The target was a helix-turn-helix transcriptional regulator from Cyanobacteriota. Its site was a largely helical surface, mixing leucines with polar and charged side chains, which a nanobody approached mainly through CDR2 and CDR3.

Target sequence: MEMIEKINYENRAKIFTALSDPTRLRLVDLLLSTDEISCSEIAEQLDISLSLSCHHLKVLTEAGLAKNYKKGQTRYYSLDRTILNSTLESLNSLIR

Starting nanobody: QVQLQESGGGLVQPGSSLRLSCAASGFTFGDYMMAWVRQAPGKGPEWVSSIGIIFGSTWYATSVKGRFSISRDNPSKTLYLQMNSLRPEDSAVYYCARSKFPGSLSGIDYRGQGTQVTVSS

Here is the predicted structure of the unmutated complex.
């Protein structure tokens, strides 16, 4: 099924809101370097609590920047590079 | 093919500074997290520092935090490690590495030949 995507300025604002946090920027850098990672692994790598790690991942997921799946009892996250890249490219083209 | 070539090591006195460089080739440098790893004589390798891809996030081992500074210059495909307030226990061969995770050796897929840093009076 093909979705007709409406004007996406609201979606764009949601993405920038998700990126407007220093911890979430560090999280995105981490997700760019790995294939998949769990909340607990992110908490360890960023030296933050598990609850804060899962909160930040939820914010990224709700903005469409991260996706996840369950493997056994553990939920893994990865970056949606297509959405991040298209957002950054649209800004770059406006500035140039 | 991936190549990583370190330089800038030497013999220095305690309290001195050194700046290590790593020239990268054979891959798209700006797409990868990079790291420094060191290995002292008779010891296992130790992760030192990592730097992220887009936002320039940095990670440091506790033993070097506040004294070492990692940086990268993507146009010149060069990774740097500024080492200040050097101590004898910093003496090691320092390796430039490409990695998937900060804080761990397990994510490293390539490393260079290393450059020797010796801190003694």
């Amino acid at each position: 099924m093909e979705m007709i995507e409406k004007i996406n300025y609201e979606n764009r604002a949601k993405i920038f809101t998700a990126l407007s946090d220093p911890t979430r920027l560090r999280l995105v850098d981490l997700l760019l370097s790995t294939d998949e990672i769990s909340c607990s692994e992110i908490a360890e790598q960023l030296d933050i609590s598990l609850s804060l790690s899962c909160h930040h991942l939820k914010v990224l997921t709700e903005a469409g920047l991260a996706k996840n799946y369950k493997k056994g009892q553990t939920r893994y996250y990865s970056l949606d590079r297509t959405i991040l890249n298209s957002t950054l490219e649209s800004l770059n083209s406006l500035i140039r | 093919q991936v190549q990583l070539q370190e330089s800038g090591g030497g013999l220095v006195q305690p309290g001195s500074s050194l700046r290590l460089s790593c020239a990268a080739s054979g891959f798209t440098f700006g797409d990868y997290m990079m790291a420094w790893v060191r290995q002292a004589p008779g010891k296992g390798p130790e992760w030192v520092s990592s730097i992220g891809i887009i936002f320039g996030s940095t990670w440091y081992a506790t033993s070097v935090k506040g004294r070492f500074s990692i940086s990268r210059d993507n146009p010149s495909k060069t990774l740097y490690l500024q080492m200040n307030s050097l101590r004898p226990e910093d003496s090691a061969v320092y390796y430039c590495a490409r990695s998937k995770f900060p804080g761990s050796l397990s994510g490293i897929d390539y490393r260079g030949q290393g450059t020797q840093v010796t801190v003694s009076s």

In the starting model, CDR2 gathered around target Asp29, CDR1 touched target Ser33, and CDR3 reached target Gln45. Numbering runs sequentially along each chain and follows no antibody scheme. All structures and effects on binding came from computation rather than experiment. Each variant was made from, and compared with, the best design up to that point, called the template.

## Variant 1: M33F

M33F, in CDR1, gave a far poorer predicted binder. Binder Met33 had rested against target Ser33, whereas the variant could not be placed reliably on the target. A rigid ring may have fitted badly where a flexible chain had lain.

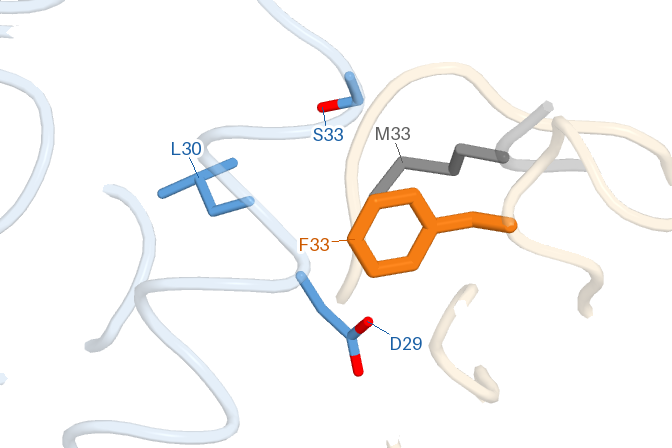
M33F beside target Asp29, Leu30 and Ser33, with the old side chain gray, the new one orange and target residues blue. These views use one predicted model apiece and draw its polar contacts as dashes; some don't hold up in repeat predictions, and the text doesn't count them.

## Variant 2: S57D

With S57D in CDR2, the nanobody was predicted to bind much more weakly. Its Ser57 had packed against target Arg26 and Asp29, hydrogen-bonding to the latter through both backbone and hydroxyl. No dependable complex emerged, plausibly because the mutation replaced a small hydrogen-bond donor with a carboxylate facing another carboxylate.

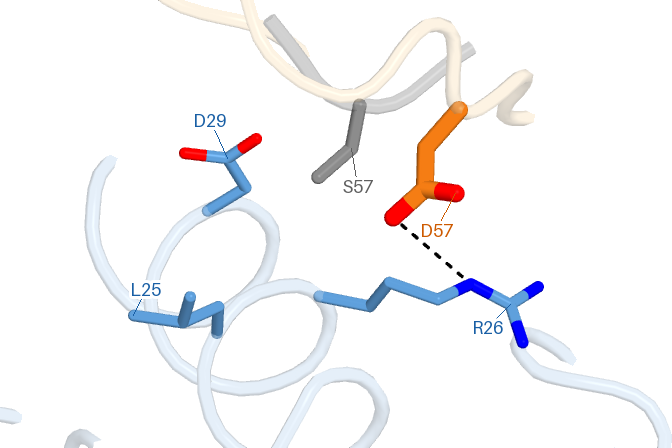
S57D near target Leu25, Arg26 and Asp29.

## Variant 3: W59L

The CDR2 mutation W59L made a much poorer predicted binder. Binder Trp59 had lain against target Arg26 and Leu46 and donated a hydrogen bond to the backbone of Gln45. Leucine has neither the broad indole face nor its NH, which may explain why the binding mode became uncertain.

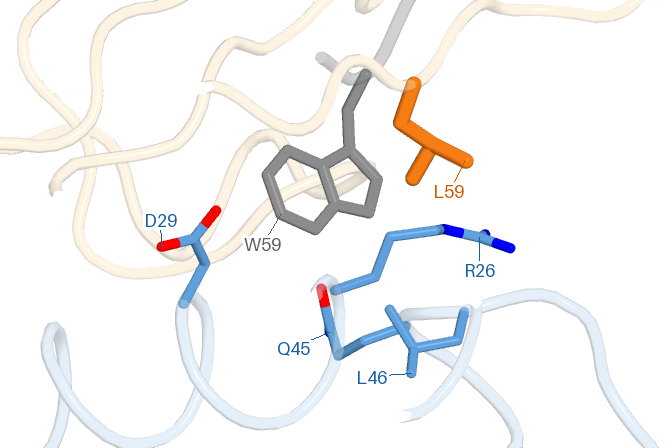
W59L with target Arg26, Asp29, Gln45 and Leu46.

## Variant 4: M33H and S57K

Together, M33H and S57K weakened predicted binding greatly. The original residues had contacted target Ser33, Arg26 and Asp29, but their replacements could not be located with confidence. Although lysine might seem a natural partner for Asp29, its length may have been unsuitable at such close range. Its effect could not be separated from that of the histidine.

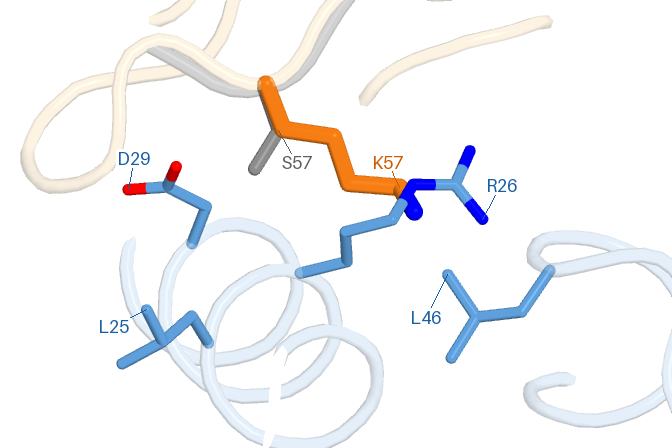
S57K, with the variant laid onto the template's pose, near target Leu25, Arg26, Asp29 and Leu46.

## Variant 5: F55Y

The variant carrying F55Y in CDR2 was a poorer predicted binder. Binder Phe55 had packed against target Leu25, Val28 and Asp29, with its backbone bonded to Asp29. The tyrosine's position was uncertain, but burying a hydroxyl in this largely nonpolar patch could have been costly.

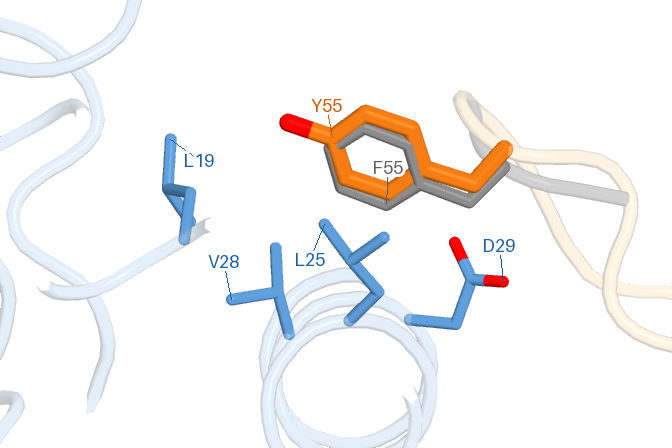
F55Y among target Leu19, Leu25, Val28 and Asp29.

## Variant 6: S57Y and K100Q

Combining S57Y with K100Q in CDR3 produced a far poorer predicted binder. In the template, Ser57 had bonded to target Asp29, and the Lys100 backbone to target Ser33. The variant had no well-defined pose. Since glutamine could offer the same backbone bond, the bulky tyrosine seemed the likelier cause, although neither mutation was tested alone.

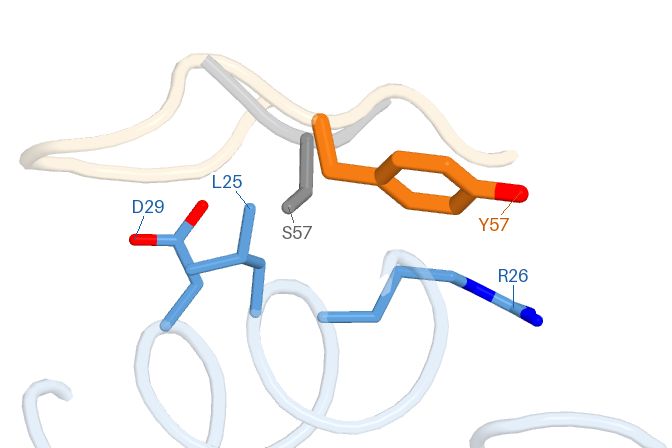
S57Y beside target Leu25, Arg26 and Asp29.

## Variant 7: G56L and F101L

With G56L in CDR2 and F101L in CDR3, the nanobody was predicted to bind more tightly, and it replaced the starting design as the template. Binder Leu56 kept the backbone bond that glycine had made to target Asp29. Binder Leu101 packed against target Gln45, whereas phenylalanine had touched Thr34. That shift may have seated CDR3 better, but the gain could be assigned only to the pair.

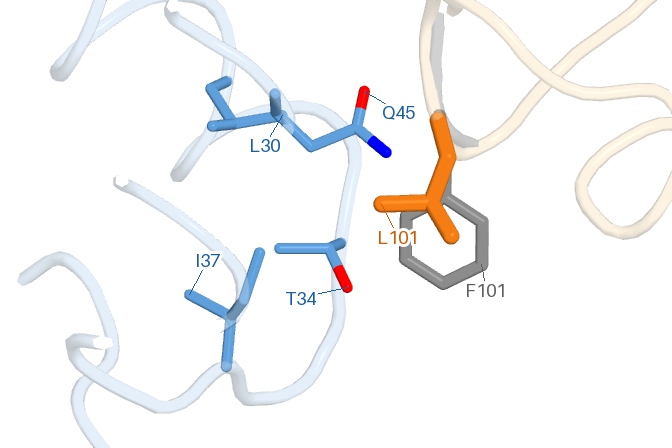
F101L with target Leu30, Thr34, Ile37 and Gln45.

## Variant 8: G103S

G103S, in CDR3, yielded a better predicted binder and was carried forward. Binder Gly103 had made no persistent contact. Serine hydrogen-bonded to target Gln45 through its backbone, while its hydroxyl reached both the backbone and the side chain of that residue. A small polar group thus appeared to bring an unused position into the interface.

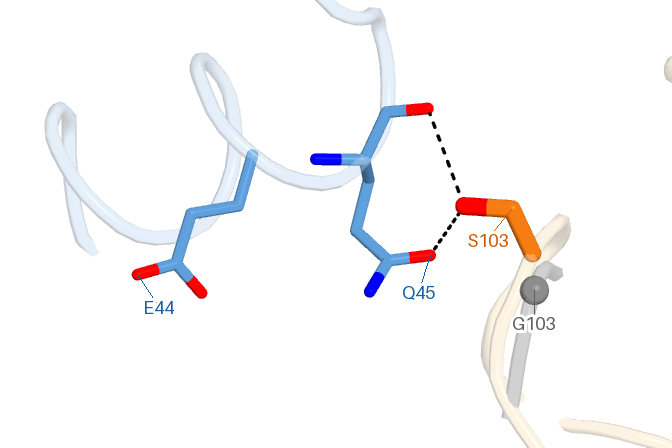
G103S next to target Glu44 and Gln45.

## Variant 9: I53Y and I54N

The CDR2 pair I53Y and I54N was predicted to bind far more weakly. Both isoleucines had leaned on target Leu32 and made backbone bonds to Asp29, and binder Ile53 had also touched target Ser33. No reliable arrangement was found for the variant. Added bulk at position 53, polarity at 54, or both could have disturbed this hydrophobic contact.

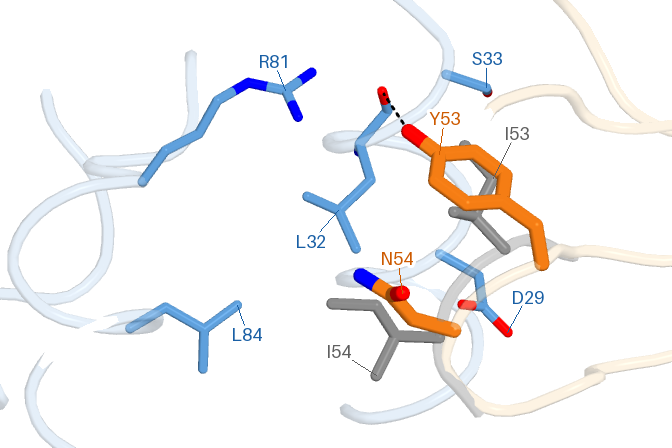
I53Y and I54N near target Asp29, Leu32, Ser33, Arg81 and Leu84.

## Variant 10: I54F

I54F left predicted binding essentially unchanged, and the template kept its isoleucine. Binder Phe54 preserved the backbone bond to target Asp29 and the packing against Leu32, and also reached target Leu88. The extra contact brought no clear benefit, perhaps because accommodating the ring carried a comparable cost.

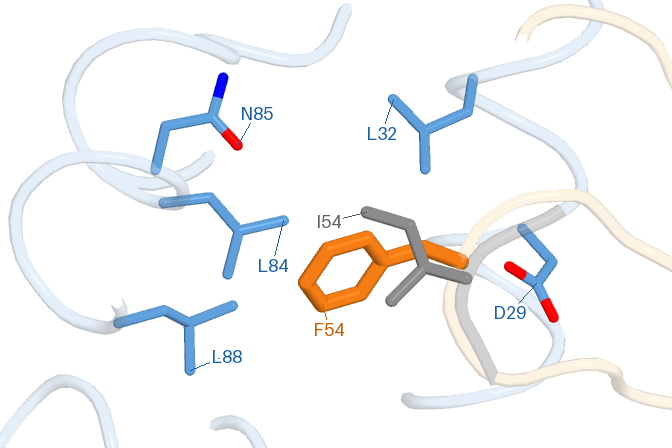
I54F with target Asp29, Leu32, Leu84, Asn85 and Leu88.

## Variant 11: M33Q

M33Q resulted in a poorer predicted binder. Glutamine still touched target Ser33, as methionine had, but in CDR3 a backbone bond to target Gln45 passed from binder Ser103 to Pro102. The amide may have suited this spot less well than methionine's flexible, nonpolar chain, and so unsettled the neighbouring loop.

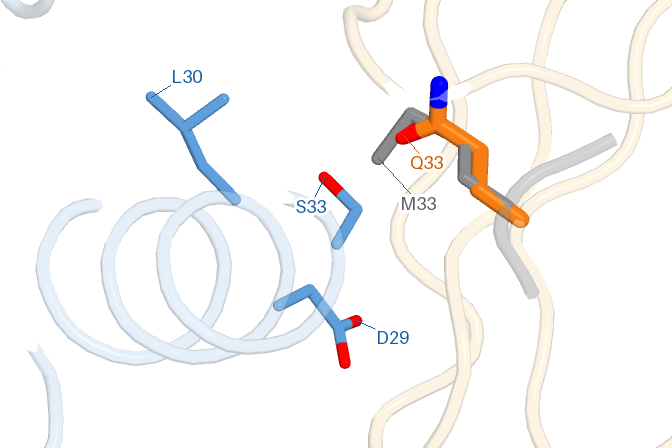
M33Q beside target Asp29, Leu30 and Ser33.

## Variant 12: S99R

After the CDR3 mutation S99R, the nanobody was predicted to bind much more weakly. Binder Ser99 had only grazed target Ser33, and arginine found no lasting partner on the target. Meanwhile binder Leu101 lost its packing against target Gln45, suggesting that the large side chain acted indirectly, through the shape of the loop.

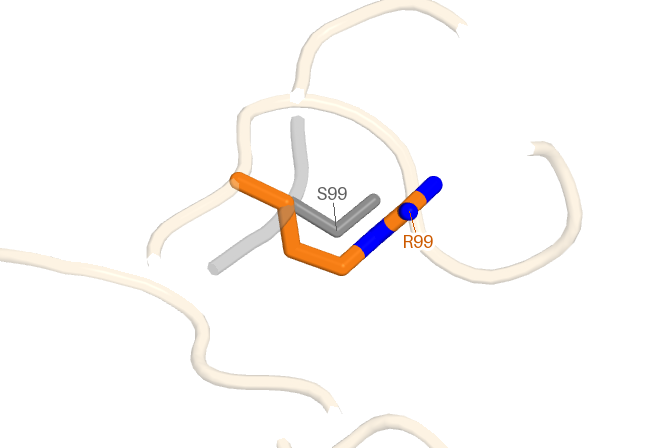
S99R, with no target residue close enough to be drawn.

## Variant 13: M33L and S57R

M33L combined with S57R gave a much poorer predicted binder. The template's contacts with target Ser33, Arg26 and Asp29 gave way to an uncertain pose. Either mutation could have been responsible, but as with lysine, a positive charge near Asp29 was not enough to sustain the modelled complex.

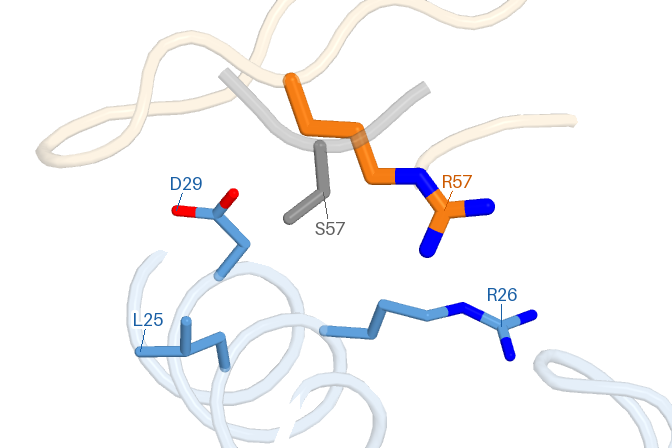
S57R near target Leu25, Arg26 and Asp29.

## Variant 14: P102L

P102L, in CDR3, caused a large fall in predicted binding. Leucine packed against target Leu30 and Gln45 just as proline had, but binder Ser103 lost its backbone bond to Gln45. Proline's ring probably mattered for restraining the loop as well as for the surface it offered.

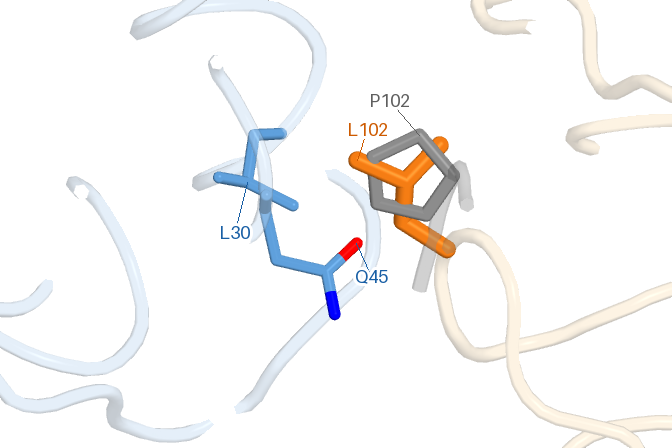
P102L against target Leu30 and Gln45.

## Variant 15: I54L

The I54L variant was predicted to bind more tightly and became the template. Binder Leu54 retained the backbone bond to target Asp29 and the packing against Leu32, and added contact with target Leu88. Phenylalanine had reached the same residues without benefit, so the contacts alone did not explain the gain. Leucine may simply have fitted between them with less strain.

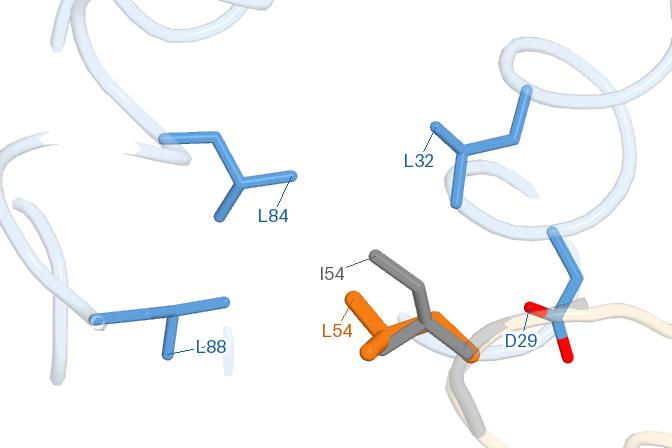
I54L among target Asp29, Leu32, Leu84 and Leu88.

## Variant 16: I53V and L54T

Introducing I53V and L54T made a far poorer predicted binder, and neither was kept. The backbone bonds to target Asp29 survived, but binder Val53 no longer touched target Ser33, and binder Thr54 lost target Leu32 and Leu88. Whatever each mutation's share, the hydrogen bonds seemed insufficient without the surrounding packing.

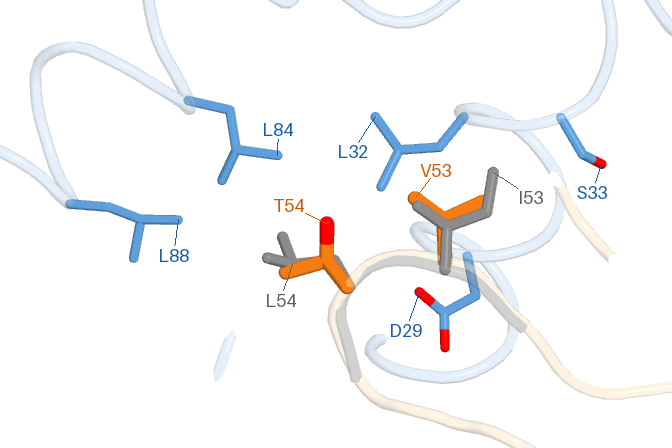
I53V and L54T with target Asp29, Leu32, Ser33, Leu84 and Leu88.

## The resulting design

The best design was variant 15, which carried I54L, G56L, F101L and G103S. It was a far better predicted binder than the starting nanobody, and its interface was modelled with moderate confidence.

Final sequence: QVQLQESGGGLVQPGSSLRLSCAASGFTFGDYMMAWVRQAPGKGPEWVSSIGILFLSTWYATSVKGRFSISRDNPSKTLYLQMNSLRPEDSAVYYCARSKLPSSLSGIDYRGQGTQVTVSS

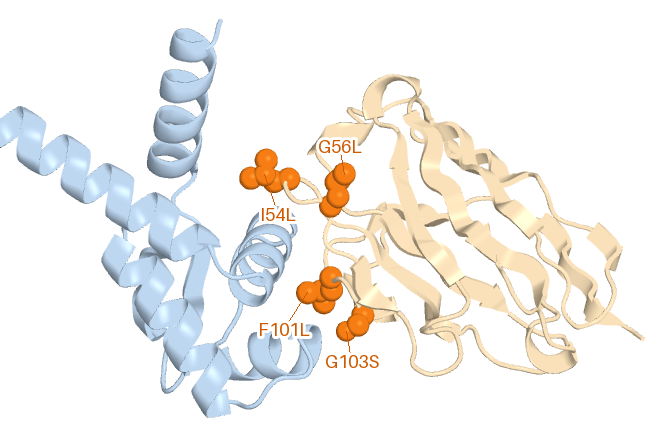
The whole final complex, with the target pale blue, the binder pale orange and side chains that differ from the start as orange spheres.

The predictions favored a binder anchored at target Asp29 and Gln45. Asp29 was held by the backbone of binder residues 53 to 57 and by the small hydroxyl side chain of Ser57. Around it, the preferred binder residues were hydrophobic: Ile53 and Leu54 against target Leu32, with Leu54 extending to target Leu88; Phe55 on target Leu25 and Val28; Trp59 across target Arg26 and Leu46; and a flexible Met33 beside target Ser33. At target Gln45, the models favored a rigid Pro102 and a hydrogen-bonding Ser103 in the binder, along with Leu101, whose benefit was seen only together with Leu56.

The predictions disfavored charged or bulky residues at binder position 57, replacements for Met33, and smaller or more polar pairs at 53 and 54, although much of this evidence came from double mutants. They also disfavored tyrosine at 55, arginine at 99, and leucine at 59 or 102. A close fit that preserved the shape of the loops appeared to matter more than added size or complementary charge.